# A minibinder against a bacterial nuclear transport factor 2 family protein

The target was a bacterial protein of the nuclear transport factor 2 family, or possibly one domain of it. Its site combined β-strands with neighbouring loops and helices, and presented aromatic, aliphatic and acidic side chains.

Target sequence: MRVLLVALFFLTITDVSSAQAVSSGFQTEITAFNRRLEDATKRMNNADVMSLWADEGISLLPSTNPLVGKAAIAAFLDRVTAQLQNAKMEKFELQCSPAEGDGNWASEWCDEHQVVSLPGGKPPFDGRGGVPDLLCRWMS

Starting sequence of the 66-residue binder: MPRIRVEVDSDDPELAREDAEILEEVLRKYLSDPDAERILRVGDGNLVIRDPRGRIVAMVNLPGER

Predicted starting complex, target first:
Amino acid sequence: MRVLLVALFFLTITDVSSAQAVSSGFQTEITAFNRRLEDATKRMNNADVMSLWADEGISLLPSTNPLVGKAAIAAFLDRVTAQLQNAKMEKFELQCSPAEGDGNWASEWCDEHQVVSLPGGKPPFDGRGGVPDLLCRWMS
Amino acid sequence: MPRIRVEVDSDDPELAREDAEILEEVLRKYLSDPDAERILRVGDGNLVIRDPRGRIVAMVNLPGER
Repeated sequence: MRVLLVALFFLTITDVSSAQAVSSGFQTEITAFNRRLEDATKRMNNADVMSLWADEGISLLPSTNPLVGKAAIAAFLDRVTAQLQNAKMEKFELQCSPAEGDGNWASEWCDEHQVVSLPGGKPPFDGRGGVPDLLCRWMS
Repeated sequence: MPRIRVEVDSDDPELAREDAEILEEVLRKYLSDPDAERILRVGDGNLVIRDPRGRIVAMVNLPGER
């Protein structure tokens, strides 16, 4: 004769995890975005790279002061490109972990591999690390 | 009280703390849920943070093992 209080079971389970896998749709968008970032970076097209950045984005690199905002990041990339104007990026590849977030933002860990041919018979730069790791090494 | 905490695993904790504070401030501006509690661990490698459109909000590159 007692009514079952089944609704109480829904109140006792909370997900306290600080990160969740993004939806499969969002993961697909992020993967496609990463292919665009690879292509733009390999072409050394700073305008196309910057189109992939948020206006208030930040870049924290080991060899620079924090780069805060799209304009600061663009100016940094322009300085690096000027120092590399006769170089060719032969490879730029990203390998990223599955993205995690709360549906309003996502984070991923990425390994990158870049190979840059240099003018004047210099050995090519072949580096692994963070994006844009080549830029940090050239500036230090 | 910030709802986002950044923990940095680095050999230079003073510099890492300064970077973490900047990241927390920027993330607070970009996240649409300021009440969400999240601990973001930053260690070796490249951490890329994106908005819902996939645009890069933060890119963090810490030096590798020394």

Each candidate was made from the best design so far, called the working design, and compared with it. All structures and binding effects were computed, and none was checked by experiment.

## The binder's sheet and a connecting loop

The first candidate combined M59R and N61R in the binder's fourth strand. The starting design had no reliable placement on the target, so neither original residue had assignable contacts. Edited in this way, the binder was predicted to bind less strongly. Its placement remained uncertain, leaving no structural explanation, and both replacements were dropped.

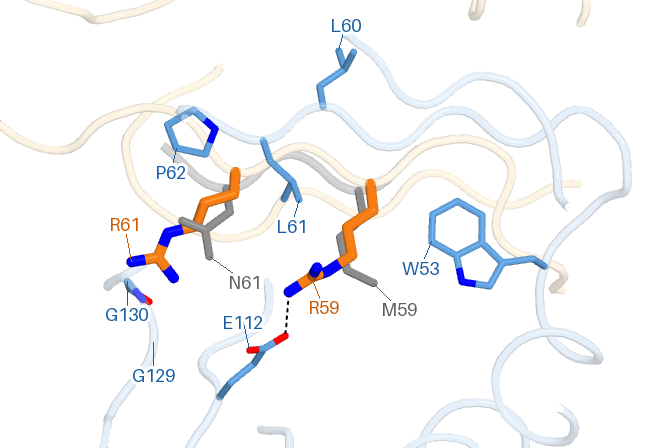
M59R and N61R are shown near target Trp53, Leu60, Leu61 and Glu112, with old side chains gray, new ones orange and target residues blue. Only one of the repeated predictions is pictured each time, with dashes for its possible hydrogen bonds; only those that persist from model to model count as bonds in the text.

I56V and A58K shortened one side chain of the same strand and added a positive charge at another, again at positions without defined partners. Predicted binding went down. No dependable arrangement emerged, and the effects of the two replacements could not be separated.

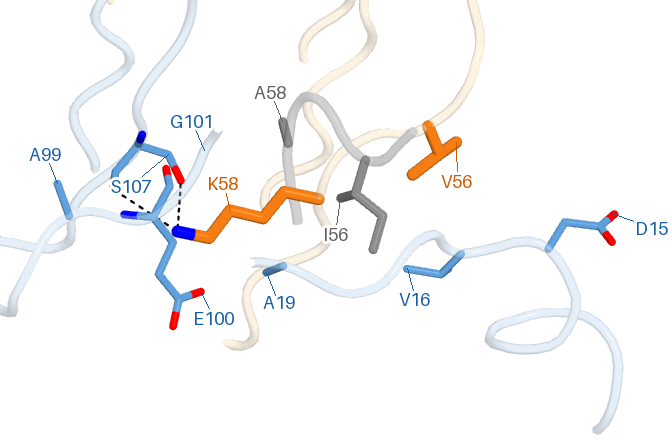
I56V and A58K are shown near target Asp15, Val16 and Glu100, with the old binder laid onto the new pose.

D33A removed a carboxylate from a binder loop whose contacts were likewise unknown. The modelled complex seemed about as tightly bound as before. Ala33 made no consistent contact with the target, which may explain the indifference, and the starting sequence remained the working design.

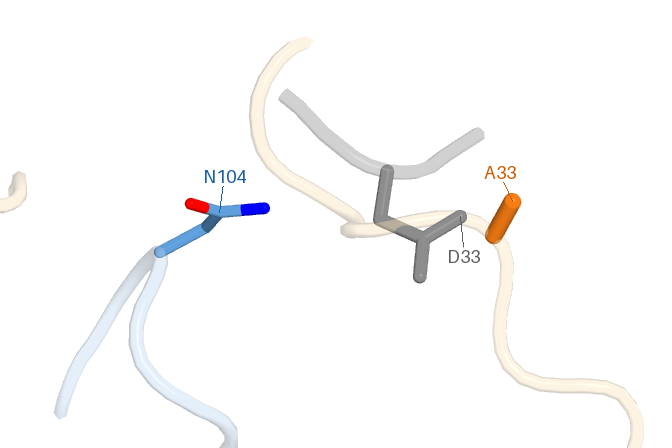
D33A is shown beside target Asn104.

R38L exchanged a second-strand arginine, also without assignable partners, for a hydrophobic residue. Computed binding was worse than that of the working design. This candidate could not be placed reliably either, so the cause stayed unclear.

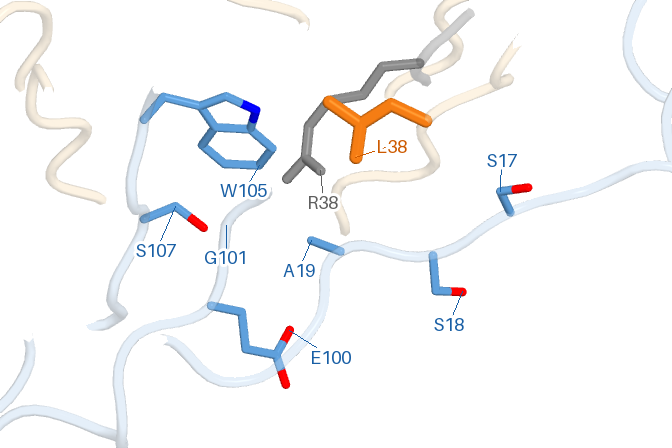
R38L is shown with target Ser17, Ser18, Glu100 and Trp105.

## The helix and the target loop around Pro66

E18R reversed a charge in the binder's helix, where Glu18 had no established contacts. The edited binder was predicted to bind far more strongly. The complex now had a defined arrangement, with Arg18 lying against target Pro66, which suggested that the long side chain helped to locate the helix. This candidate became the working design.

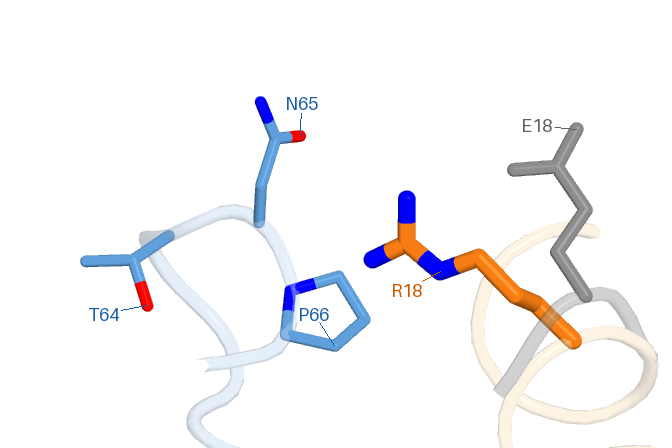
E18R is shown with target Thr64, Asn65 and Pro66.

R18L put a shorter, nonpolar side chain in place of the arginine resting on target Pro66. Predicted binding fell sharply. The binder lost its defined placement, so hydrophobic character alone appeared insufficient here, and Arg18 stayed.

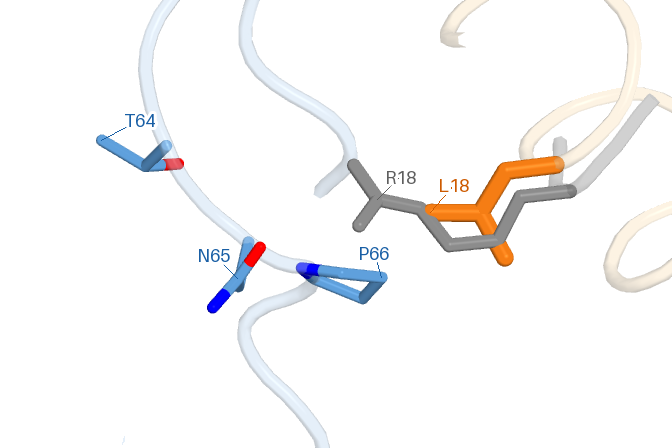
R18L is shown beside target Thr64, Asn65 and Pro66.

## The target surfaces around Trp53 and Trp105

R55K altered a fourth-strand arginine that lay against target Phe33, Trp53 and Ala54. The complex seemed about as tightly bound in the model. Lys55 touched target Leu52, Trp53 and Ala54 and formed a hydrogen bond to the backbone of Ser51. One flexible cation apparently served as well as the other, and the working design kept arginine.

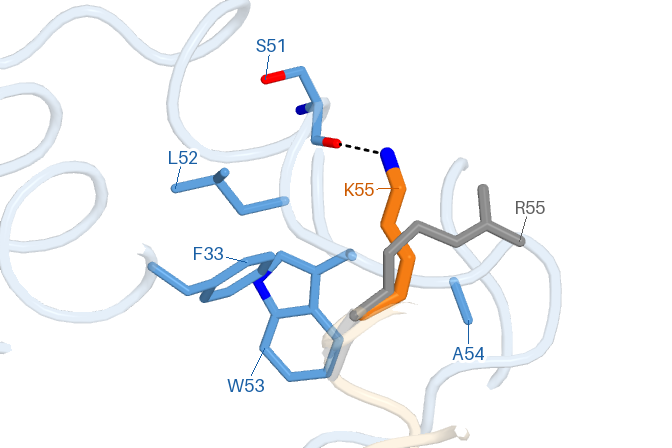
R55K is shown with target Phe33, Ser51, Leu52, Trp53 and Ala54.

Another candidate paired R55W at that position with Y30T in the helix, where Tyr30 hydrogen-bonded to target Glu56 and leaned on Trp105. Expected binding was worse than that of the working design. Thr30 only grazed target Asn104 and Trp105, while Trp55 kept target Phe33 and Ala54 but lost Trp53. Binder Arg38 gained a contact with target Ser18. Losing the tyrosine's reach was a plausible cost, although either replacement could have been responsible.

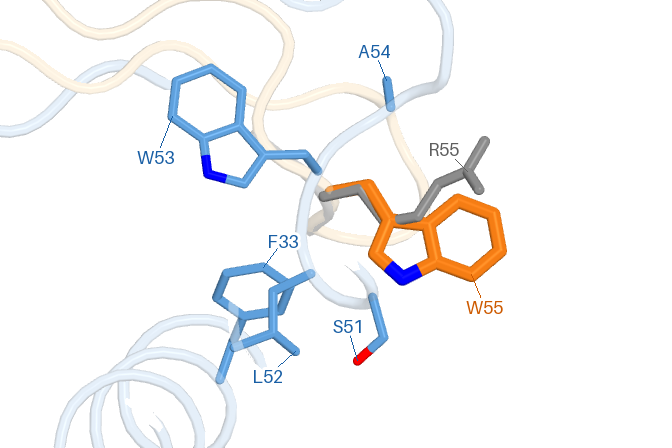
R55W is shown with target Phe33, Trp53 and Ala54.

## The third strand and target Trp109

L47N introduced a polar amide into the binder's third strand, where Leu47 touched target Trp109. The resulting binder was predicted to bind more strongly, and the replacement was carried forward. Asn47 met the same tryptophan, so the contacts did not explain the gain.

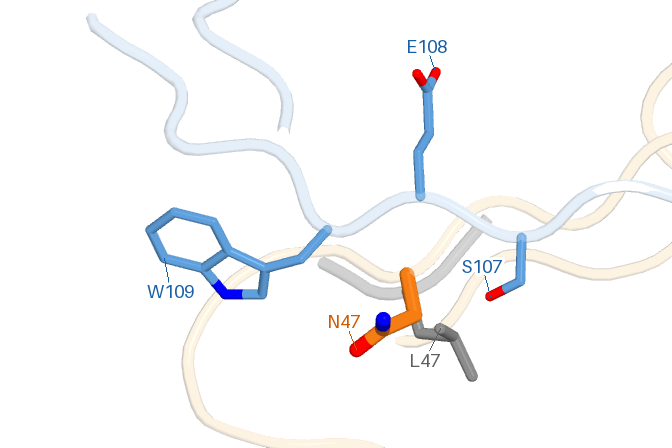
L47N is shown with target Ser107, Glu108 and Trp109.

D44P changed the preceding loop, where Asp44 merely brushed target Trp109. Modelled binding went up, and this candidate became the working design. Pro44 lay against Trp109 and hydrogen-bonded to it through the binder backbone, and binder Arg66 also reached that tryptophan. Elsewhere, binder Tyr30 and Ser32 lost hydrogen bonds to target Asn104, and Ser32 lost its packing against target Asp102. Proline restricts the backbone and sits well on aromatic rings, which probably outweighed those losses.

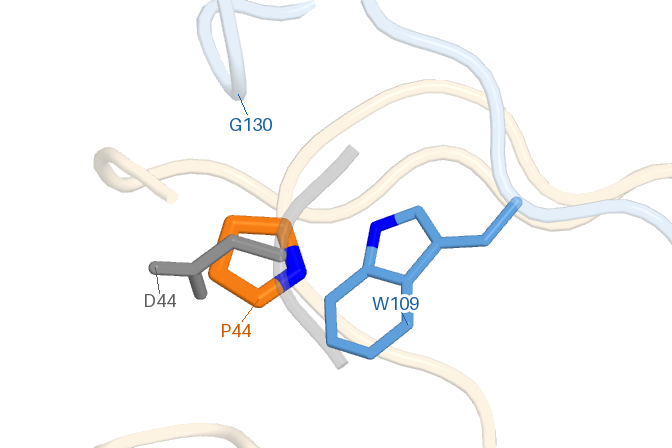
D44P is shown with target Trp109 and Gly130.

## Contacts with the target's loops and helices

R18I placed a branched hydrocarbon in the binder's helix. In the working design, Arg18 touched target Pro66 and hydrogen-bonded to the backbone of Leu61 and Thr64. The modelled complex seemed far more loosely bound. Ile18 found no lasting partner, although binder Val26 now met target Ile58. As with leucine, the likely deficit was a lack of reach and of side-chain hydrogen-bond donors.

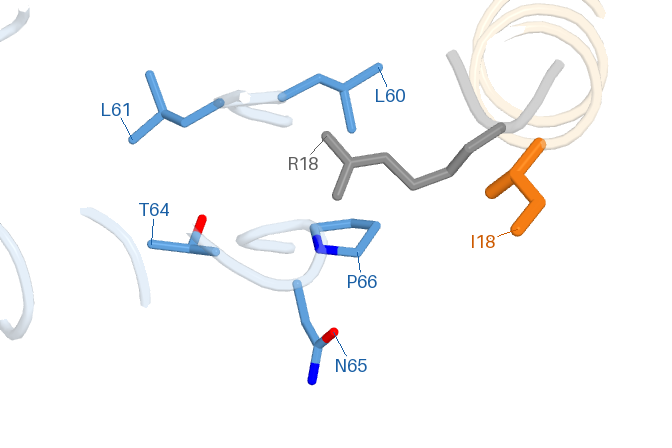
R18I is shown with target Leu61, Thr64 and Pro66.

R50Y changed a third-strand arginine that rested on target Ile30 and Phe33, hydrogen-bonded to Asn34, formed a salt bridge with Glu108 and paired backbones with Ala106. Predicted binding was on par with that of the working design, which was retained. Tyr50 gave up Phe33 and the salt bridge but kept the other contacts, and engaged Glu108 through packing and a hydrogen bond. Binder Tyr30 regained its backbone bond to target Asn104, and binder Arg55 touched target Trp53. The exchanges appeared to balance.

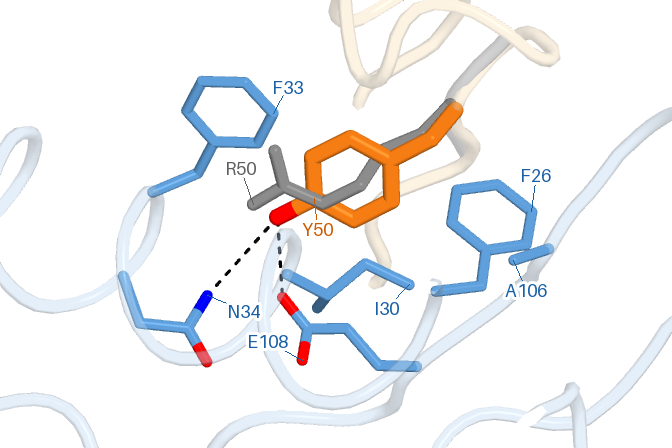
R50Y is shown with target Ile30, Phe33, Asn34, Ala106 and Glu108.

L15F enlarged a residue of the binder's helix that lay on target Pro62. This binder was expected to bind less strongly. Phe15 still met Pro62, and the same Tyr30 and Arg55 contacts appeared as in the previous candidate. The rigid ring may have fitted less comfortably, but the contacts showed no clear cause.

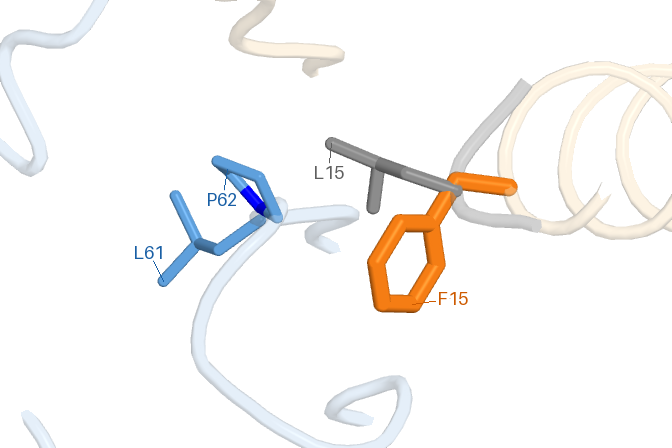
L15F is shown beside target Leu61 and Pro62.

R18E returned glutamate to the position where arginine held target Leu61, Thr64 and Pro66. Computed binding went down. Glu18 had no persistent contact, although binder Ile39 now touched target Val16 and paired backbones with Ser17, and binder Tyr30 bonded to target Asn104. A carboxylate cannot donate hydrogen bonds to backbone carbonyls, a limitation shared with the leucine and isoleucine side chains and a likely reason for the decline.

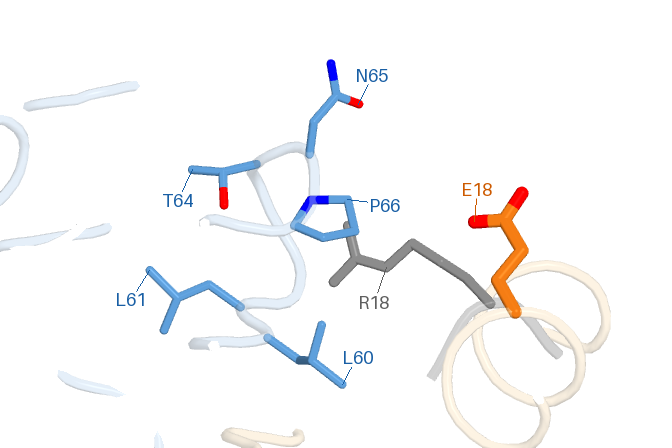
R18E is shown with target Leu61, Thr64 and Pro66.

P63V altered the binder's C-terminal loop, where Pro63 rested against target Pro62. In the prediction, the complex seemed about as tightly bound. Val63 met target Pro132 instead, and binder Arg55 touched target Trp53. One small nonpolar contact apparently substituted for another, and the replacement was not kept.

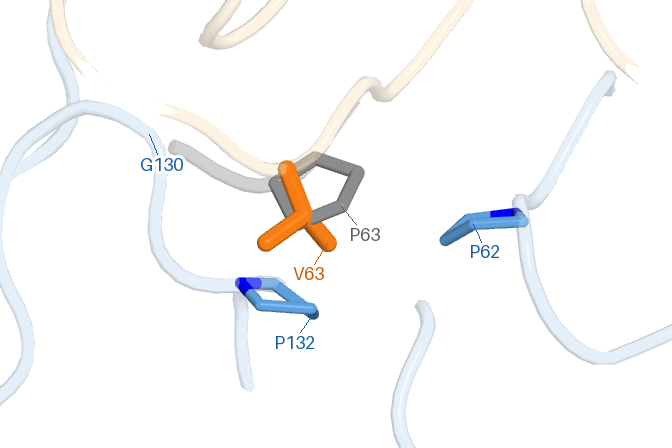
P63V is shown with target Pro62, Gly130 and Pro132.

## The flanks of the third strand

N46I and P52A lay at opposite ends of the binder's third strand. Asn46 paired backbones with target Cys110 and touched both Cys110 and Glu112, while Pro52, in the adjoining loop, rested on target Asn104. Predicted binding was better than that of the working design, and both replacements were kept.

Ile46 preserved the backbone bond and the Glu112 contact but no longer packed against Cys110. Ala52 stayed against Asn104 and added a hydrogen bond between their backbones. Binder Ile4 gained a contact with target Trp105, binder Leu40 met target Ser107, and the backbone of binder Tyr30 bonded to Asn104. Alanine has the backbone NH that proline lacks and may have extended the strand pairing, while isoleucine generally favors strands. Neither replacement was examined alone.

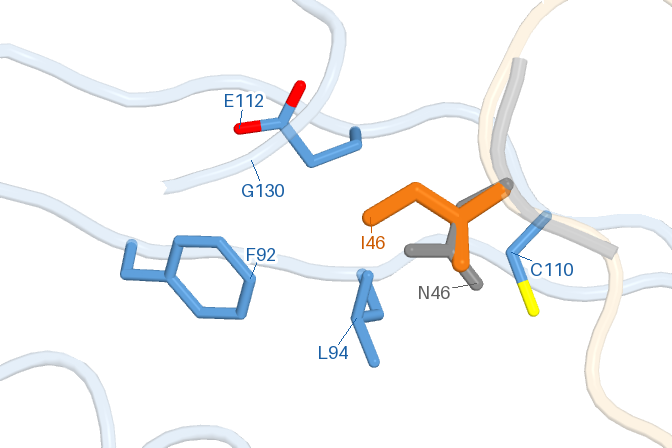
N46I is shown with target Phe92, Leu94, Cys110 and Glu112.

## The interface as a whole

The best design carried E18R, D44P, N46I, L47N and P52A. It was predicted to bind far better than the start, and its interface was modelled with confidence.

Final sequence: MPRIRVEVDSDDPELARRDAEILEEVLRKYLSDPDAERILRVGPGINVIRDARGRIVAMVNLPGER

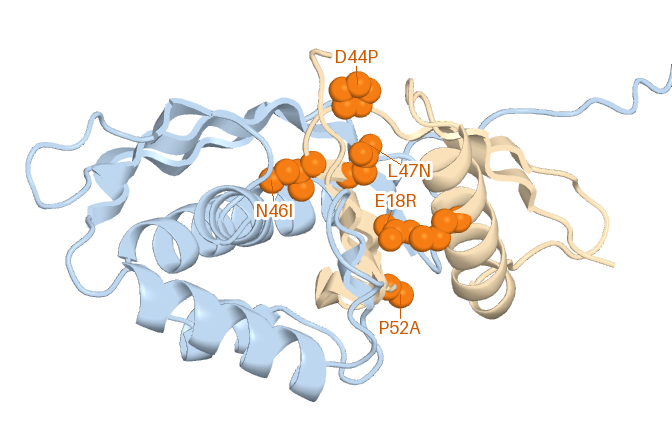
The final complex is shown with the target pale blue, the binder pale orange and the side chains that differ from the start as orange spheres.

The predictions favored a binder that paired its backbone with two stretches of the target. Binder Ile46, Val48, Arg50 and Ala52 ran along target Cys110, Glu108, Ala106 and Asn104, while binder Ile56, Val57, Met59 and Asn61 bonded to the stretch from target Leu52 to Leu60. Nonpolar helix residues supported this arrangement, with Ile22 and Leu23 against target Leu60 and Leu27 against target Trp105.

Among side chains, the clearest predicted preference was for arginine at binder position 18, long enough to donate hydrogen bonds to the target loop. The models also favored proline at 44 and asparagine at 47 beside target Trp109, and isoleucine at 46 together with alanine at 52. They tolerated arginine or tyrosine at 50, arginine or lysine at 55, and proline or valine at 63. They disfavored leucine, isoleucine or glutamate at 18, phenylalanine in place of Leu15, and Y30T combined with R55W. In the poorly placed starting design, they also weighed against R38L and the fourth-strand pairs M59R with N61R and I56V with A58K.